# Antibody substitutions against a Sphingobacterium colicin D immunity domain protein

The target is a Sphingobacterium protein containing a colicin D immunity protein domain. The site considered here is a largely helical surface with an adjoining loop, carrying charged, polar and hydrophobic side chains.

Target sequence: MVDLKKVQEDYLLLLQLVQSEMAMNTSVESLFNYLKSKEGHFTHFDQNFNSKDLLEFIRTVNRYADEFLFSDQNNAQIRKLMNSIYENLG

The binder is an antibody Fv with a heavy chain (HC) and a light chain (LC), each numbered sequentially.

Starting sequences: VH: EVQLVESGGGLVKPGGSLKLSCAASGFPFGDYIMSWVRQSPEKRLEWVATIDDDDDSTYYPDSVKGRFTISRDNAKNTLYLQMSSLRSDDTAIYYCTRLFYISKAFSYWGQGTILTVSS VL: DIVVTQSPKFMSTSAGDRVSITCKARQDISNSLNWYQQKPGQSPKLLIYRASIRRTGVPDRFTGSGSGTDFTLTISSVQSEDVADYFCQQSLDYPFTFGAGTKLELK

All structures and binding changes here are computed, not measured. Each design is compared with its parent, the best design so far. The first parent is the starting antibody, which has no reliably modelled position on the target.

## Design 1: HC Tyr32Gly, Asp54Met and Phe100Tyr

HC Tyr32Gly, Asp54Met and Phe100Tyr are together predicted to impair binding. They remove a ring from CDR-H1, remove a charge from CDR-H2 and add a hydroxyl to CDR-H3. Neither parent nor variant docks convincingly, so contacts cannot explain the result, and the parent stays.

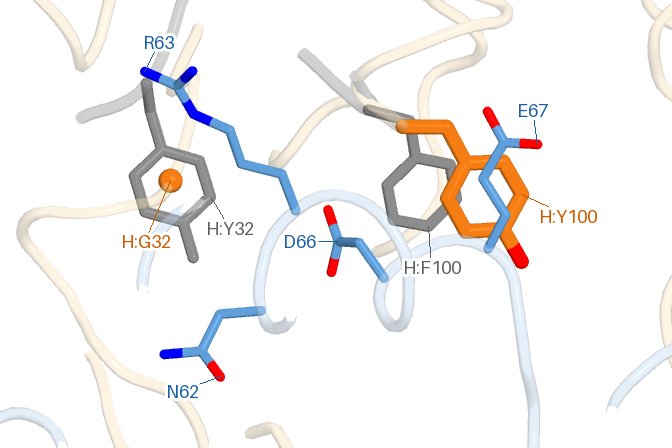
HC Phe100Tyr and Tyr32Gly are shown with target Asn62, Arg63, Asp66 and Glu67, with old side chains gray, new ones orange and target residues blue. Dashes in these pictures mark polar contacts in a single prediction; the text follows the consensus of the predictions, so the two can differ.

## Design 2: HC Gly30Gln, Phe100Asn and Tyr101Asp

Combining HC Gly30Gln in CDR-H1 with Phe100Asn and Tyr101Asp in CDR-H3 is predicted to impair binding. Two neighboring aromatics become small polar residues, leaving less surface for packing, though no dependable complex ties this to the outcome. The set is dropped.

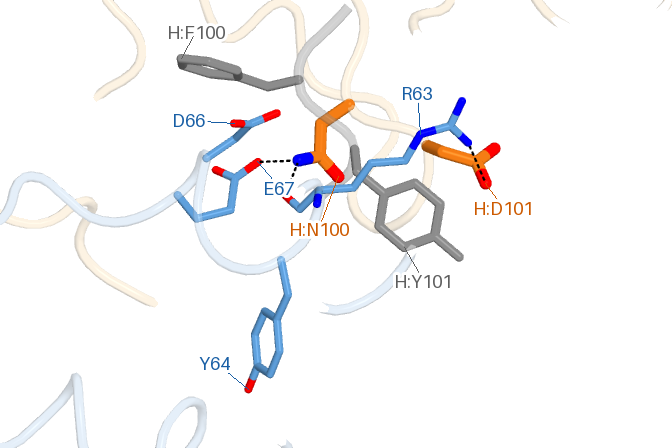
HC Phe100Asn and Tyr101Asp appear with target Arg63, Tyr64, Asp66 and Glu67.

## Design 3: HC Phe100Trp and Ser107Phe

HC Phe100Trp and Ser107Phe, both in CDR-H3, are predicted to impair binding. The extra aromatic bulk does not settle the antibody on the target, and neither substitution is kept.

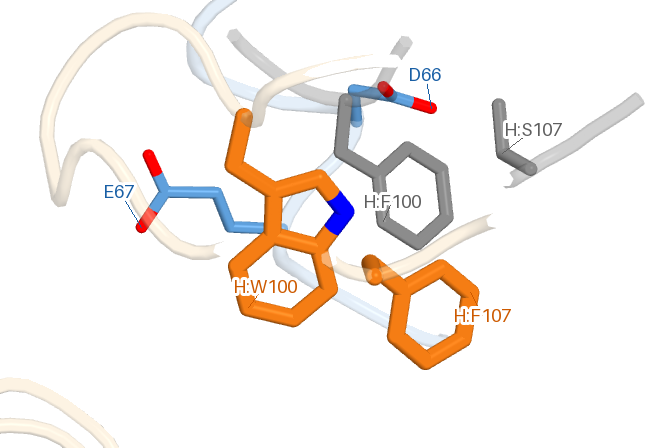
HC Phe100Trp and Ser107Phe are drawn with target Asp66 and Glu67.

## Design 4: HC Phe100Arg and Ser107Gly, LC Tyr49Leu

With HC Phe100Arg, HC Ser107Gly and the framework substitution LC Tyr49Leu, the prediction is impaired binding. CDR-H3 gains a positive charge and backbone freedom, while the LC loses a ring. Placement remains uncertain, and the parent stands.

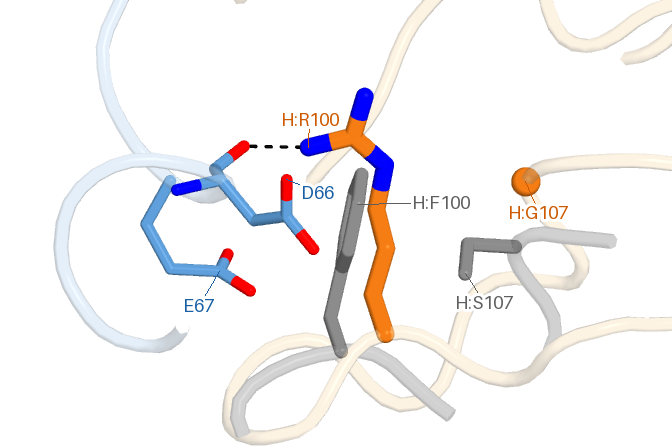
The view shows HC Phe100Arg and Ser107Gly with target Asp66 and Glu67.

## Design 5: HC Asp31Tyr and Ser103Lys, LC Arg54Val

HC Asp31Tyr, HC Ser103Lys and LC Arg54Val are predicted to impair binding. They remove charges from CDR-H1 and CDR-L2 and add one to CDR-H3. No trustworthy contacts show which change matters, and all are discarded.

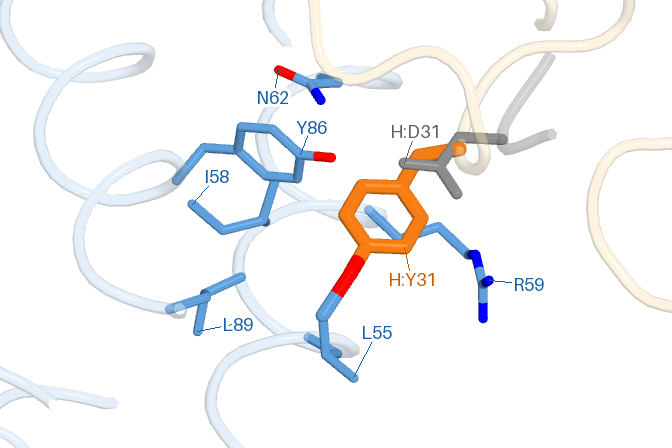
HC Asp31Tyr is shown with target Leu55, Ile58, Arg59, Asn62, Tyr86 and Leu89.

## Design 6: HC Pro28Leu, Phe100His and Ile102Arg

Introducing HC Pro28Leu, Phe100His and Ile102Arg is predicted to impair binding. CDR-H1 loses a rigid proline and CDR-H3 becomes more polar, but the complex is still undefined. The parent is unchanged.

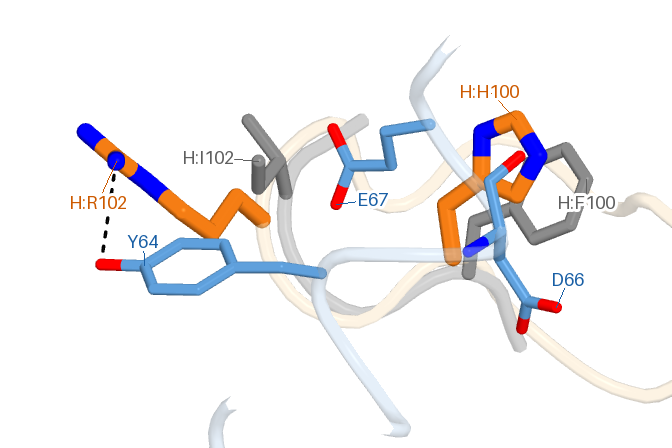
HC Ile102Arg and Phe100His appear with target Tyr64, Asp66 and Glu67.

## Design 7: HC Tyr32Gln and Ser103Asn

The pair HC Tyr32Gln and Ser103Asn is predicted to impair binding. The new amides in CDR-H1 and CDR-H3 can form hydrogen bonds, yet no reliable partners emerge. The pair is set aside.

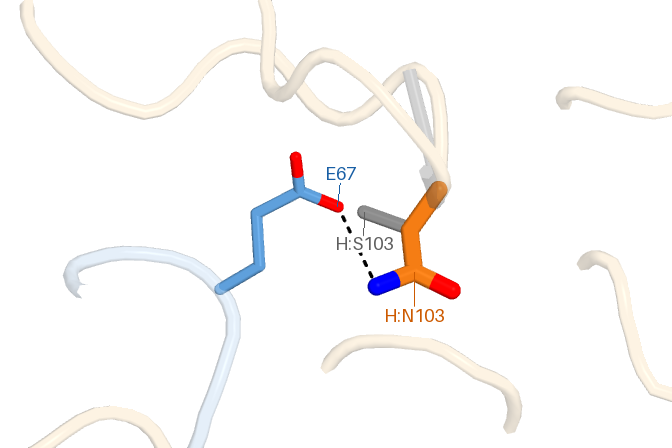
HC Ser103Asn is shown with target Glu67, with the old binder laid onto the new pose.

## Design 8: HC Arg98Pro and Phe100Val, LC Tyr49Phe

For HC Arg98Pro, HC Phe100Val and LC Tyr49Phe, binding is predicted to be impaired. Proline removes a charge and restricts the backbone at the base of CDR-H3, while the others trim a ring and a hydroxyl. The cause is unresolved without a credible complex, and the parent remains.

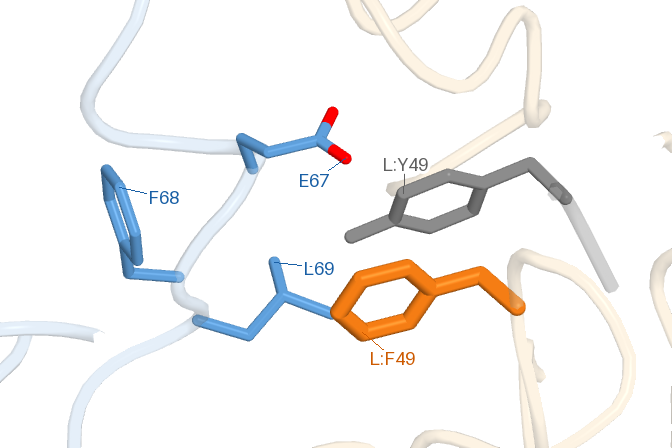
LC Tyr49Phe is drawn with target Glu67, Phe68 and Leu69.

## Design 9: HC Gly30Asn and Arg98Thr, LC Thr56Ile

HC Gly30Asn, HC Arg98Thr and LC Thr56Ile are predicted to impair binding. CDR-H1 loses a flexible glycine, CDR-H3 loses its arginine and CDR-L2 becomes more hydrophobic. Docking stays ambiguous, and nothing is carried forward.

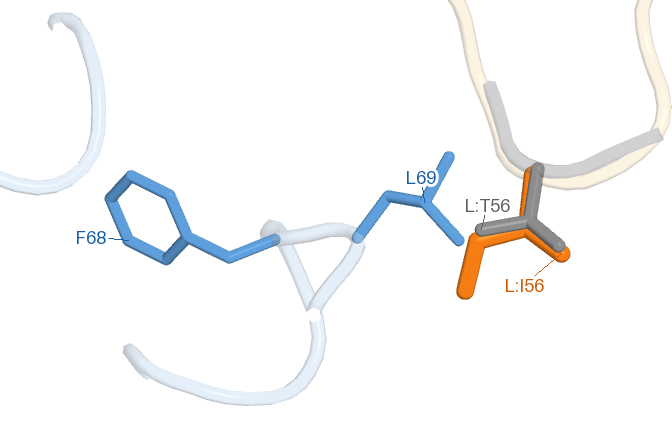
LC Thr56Ile is shown with target Phe68 and Leu69, with the old binder laid onto the new pose.

## Design 10: HC Pro28Phe and Ile102Tyr, LC Thr56Tyr

HC Pro28Phe, HC Ile102Tyr and LC Thr56Tyr are predicted to improve binding, and this design becomes the parent. The antibody now takes a defined position, with each new ring touching the target.

In CDR-H1, HC Phe28 rests against target Tyr86. In CDR-H3, HC Tyr102 lies against target Arg63 and Glu67, and its backbone hydrogen-bonds to Glu67. In CDR-L2, LC Tyr56 meets target Leu69. Flat rings suit both hydrophobic residues and the carbon stems of long charged ones, so these may act as spaced anchors. Their individual contributions cannot be separated.

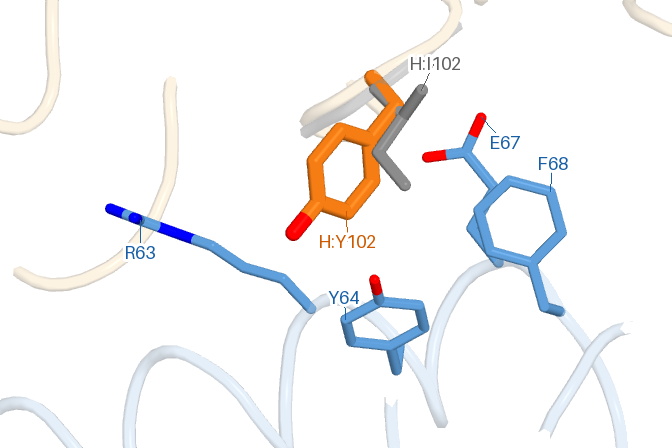
HC Ile102Tyr appears with target Arg63, Tyr64, Glu67 and Phe68.

## Design 11: HC Tyr32Ser and Tyr102Trp, LC Tyr56Leu

HC Tyr32Ser, HC Tyr102Trp and LC Tyr56Leu are predicted to impair binding severely. In the parent, HC Tyr32 grazes target Asn62 and Asp66, HC Tyr102 covers Arg63 and Glu67, and LC Tyr56 touches Leu69. Removing two rings and enlarging the other plausibly spoils the fit. The defined pose disappears, so design 10 stays.

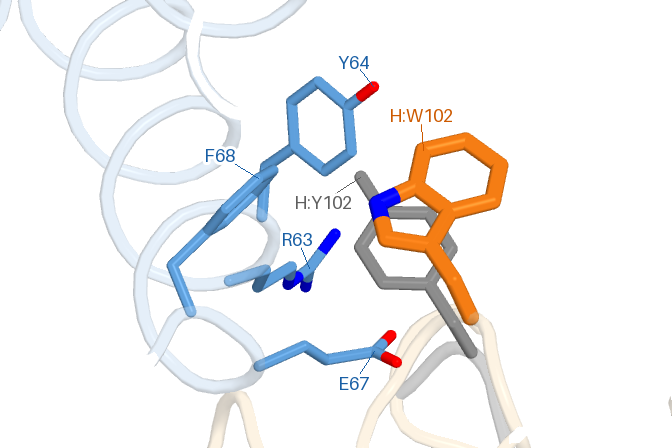
HC Tyr102Trp is drawn with target Arg63, Tyr64, Glu67 and Phe68.

## Design 12: HC Phe28Pro, Phe100Ile and Tyr102Lys

Reverting HC Phe28Pro while adding Phe100Ile and Tyr102Lys is predicted to impair binding sharply. The set removes the rings that meet target Tyr86, Asp66, Arg63 and Glu67. Lysine could in principle pair with glutamate, but no reliable complex forms, perhaps because too much packing is lost. The parent is retained.

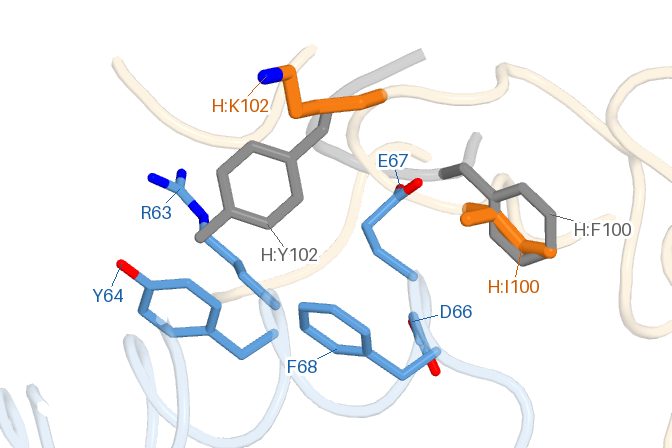
HC Tyr102Lys and Phe100Ile are shown with target Arg63, Tyr64, Asp66, Glu67 and Phe68.

## Design 13: HC Leu99Phe and Tyr102Phe

The CDR-H3 substitutions HC Leu99Phe and Tyr102Phe are predicted to impair binding, and the pose becomes uncertain. HC Leu99 only brushes target Asp66 in the parent, and a larger residue might distort the loop. HC Tyr102 bonds to target Glu67 through its backbone, so that bond does not explain any need for the hydroxyl. Neither change is kept.

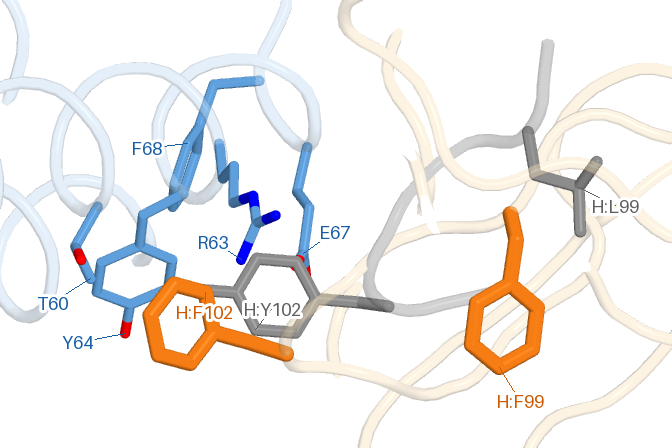
HC Tyr102Phe and Leu99Phe appear with target Thr60, Arg63, Tyr64, Glu67 and Phe68.

## Design 14: HC Tyr101Phe and Tyr102Phe, LC Tyr56Thr

HC Tyr101Phe, HC Tyr102Phe and the reversion LC Tyr56Thr are predicted to impair binding. Both HC tyrosines lie against target Arg63 in the parent and here lose only their hydroxyls, while the LC loses its ring on target Leu69. Either kind of loss could underlie the now unsettled docking. Design 10 remains the parent.

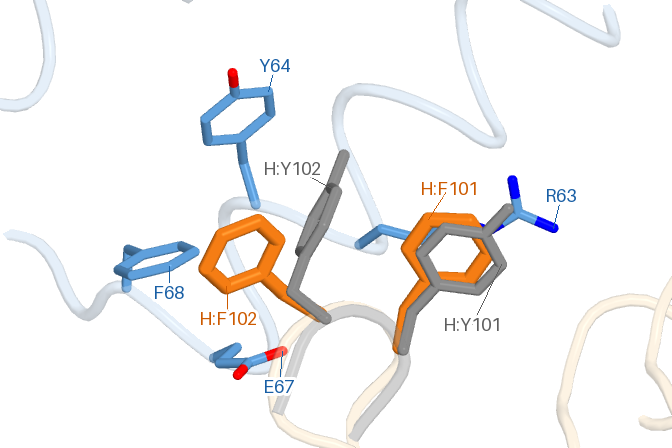
HC Tyr102Phe and Tyr101Phe are shown with target Arg63, Tyr64, Glu67 and Phe68, with the variant laid onto the earlier design's pose.

## Design 15: HC Tyr32Trp, LC Tyr49His and Ile53Thr

Together, HC Tyr32Trp, LC Tyr49His and LC Ile53Thr are predicted to improve binding greatly, giving a new parent. Where HC Tyr32 only skimmed target Asn62 and Asp66, tryptophan packs against both and against Arg63. Its broader ring probably fills space that tyrosine left open.

LC His49 keeps tyrosine's packing on target Glu67 and the hydrogen bond to that residue's backbone. LC Thr53 lightly touches Glu67, whereas isoleucine had no steady contact. These smaller residues may ease the approach of CDR-L2: LC Arg50 gains a salt bridge to target Glu67, and LC Tyr56 reaches target Phe70 and Asn75. HC Asp54 loses its salt bridge to target Arg59, but the set as a whole outweighs any cost.

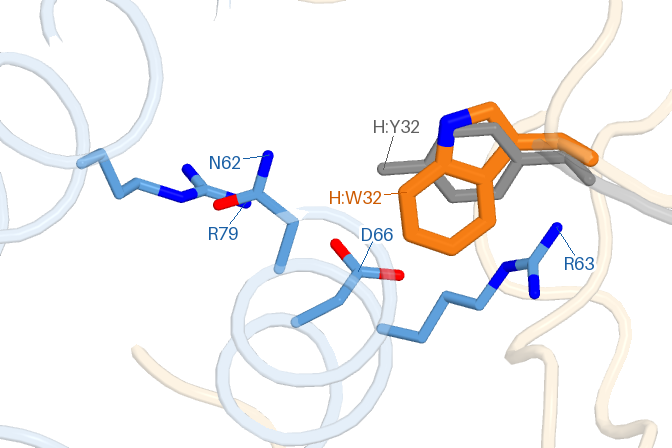
HC Tyr32Trp is drawn with target Asn62, Arg63, Asp66 and Arg79.

## Design 16: HC Phe100His, LC Arg55Gln

HC Phe100His with LC Arg55Gln is predicted to improve binding, and both are carried forward. Like phenylalanine, HC His100 packs against target Asp66 and Glu67, but it also hydrogen-bonds to Asp66. A ring with a hydrogen-bond donor plausibly suits this acidic patch. The same substitution was part of the lower-ranked design 6, so its value may depend on its surroundings.

LC Gln55, like the arginine before it, only grazes target Leu69. Nearby, LC Arg54 gains packing on Leu69, while LC Tyr56 loses contact with target Phe70. Neither substitution is tested alone.

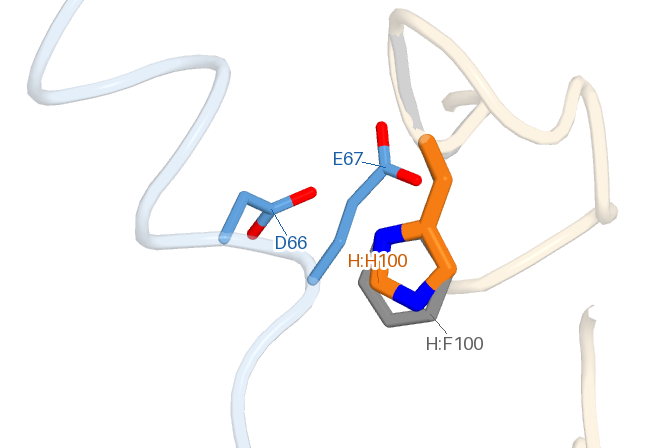
HC Phe100His is shown with target Asp66 and Glu67.

## Design 17: HC Leu99Phe and Ser103Gly

HC Leu99Phe and Ser103Gly are predicted to impair binding markedly, and the pair is dropped. In the parent, HC Leu99 makes slight contact with target Asp66, and the backbone of HC Ser103 hydrogen-bonds to target Glu67. Glycine retains that backbone but may loosen the loop, while phenylalanine may crowd it, as suspected in design 13. No dependable pose survives.

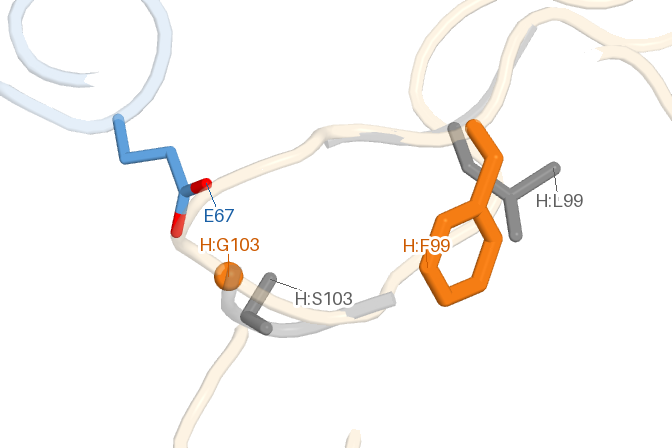
HC Ser103Gly and Leu99Phe are shown with target Glu67, with the variant laid onto the earlier design's pose.

## The final design

Design 16 is the best overall, with a confidently modelled interface and predicted binding far better than the start. It carries HC Pro28Phe, Tyr32Trp, Phe100His and Ile102Tyr, plus LC Tyr49His, Ile53Thr, Arg55Gln and Thr56Tyr.

Final sequences: VH: EVQLVESGGGLVKPGGSLKLSCAASGFFFGDWIMSWVRQSPEKRLEWVATIDDDDDSTYYPDSVKGRFTISRDNAKNTLYLQMSSLRSDDTAIYYCTRLHYYSKAFSYWGQGTILTVSS VL: DIVVTQSPKFMSTSAGDRVSITCKARQDISNSLNWYQQKPGQSPKLLIHRASTRQYGVPDRFTGSGSGTDFTLTISSVQSEDVADYFCQQSLDYPFTFGAGTKLELK

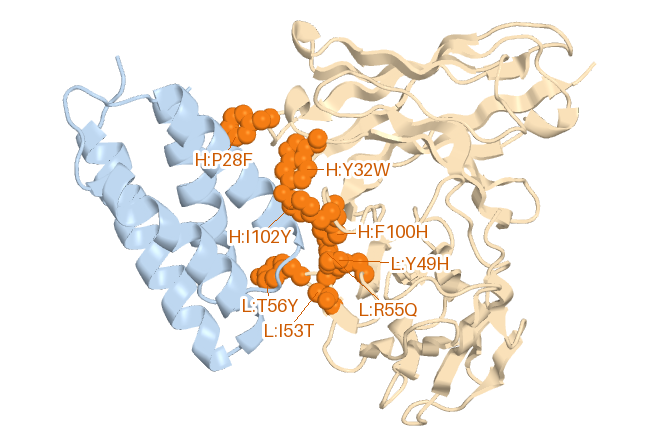
The whole final complex shows the target in pale blue and the binder in pale orange, with side chains that differ from the start as orange spheres.

## What this target wants from a binder

The predictions favor an interface centered on target Arg63, Asp66 and Glu67, covered by rings: tryptophan at HC 32, histidine at HC 100 and LC 49, and tyrosine at HC 101 and 102. The backbone of HC 101 to 103 hydrogen-bonds to Glu67, so loop shape probably matters alongside side-chain chemistry.

Complementary charges surround this core. HC Asp31 pairs with target Arg59, HC Asp53 with Arg63, HC Arg98 with Asp66, and LC Arg50 with Glu67.

At the edges, the models favor aromatic anchors. HC Phe28 packs on target Asn83, Tyr86 and Glu87. LC Tyr56 packs on target Leu69, Asp72 and Asn75 and hydrogen-bonds to Asp72, while LC Arg54 also rests on Leu69.

The predictions disfavor sets that shrink HC 32, strip the edge rings, replace HC Tyr102, put phenylalanine at HC 99 or put glycine at HC 103. Because every design changes several residues, these cautions apply to combinations and remain inferences for any single position.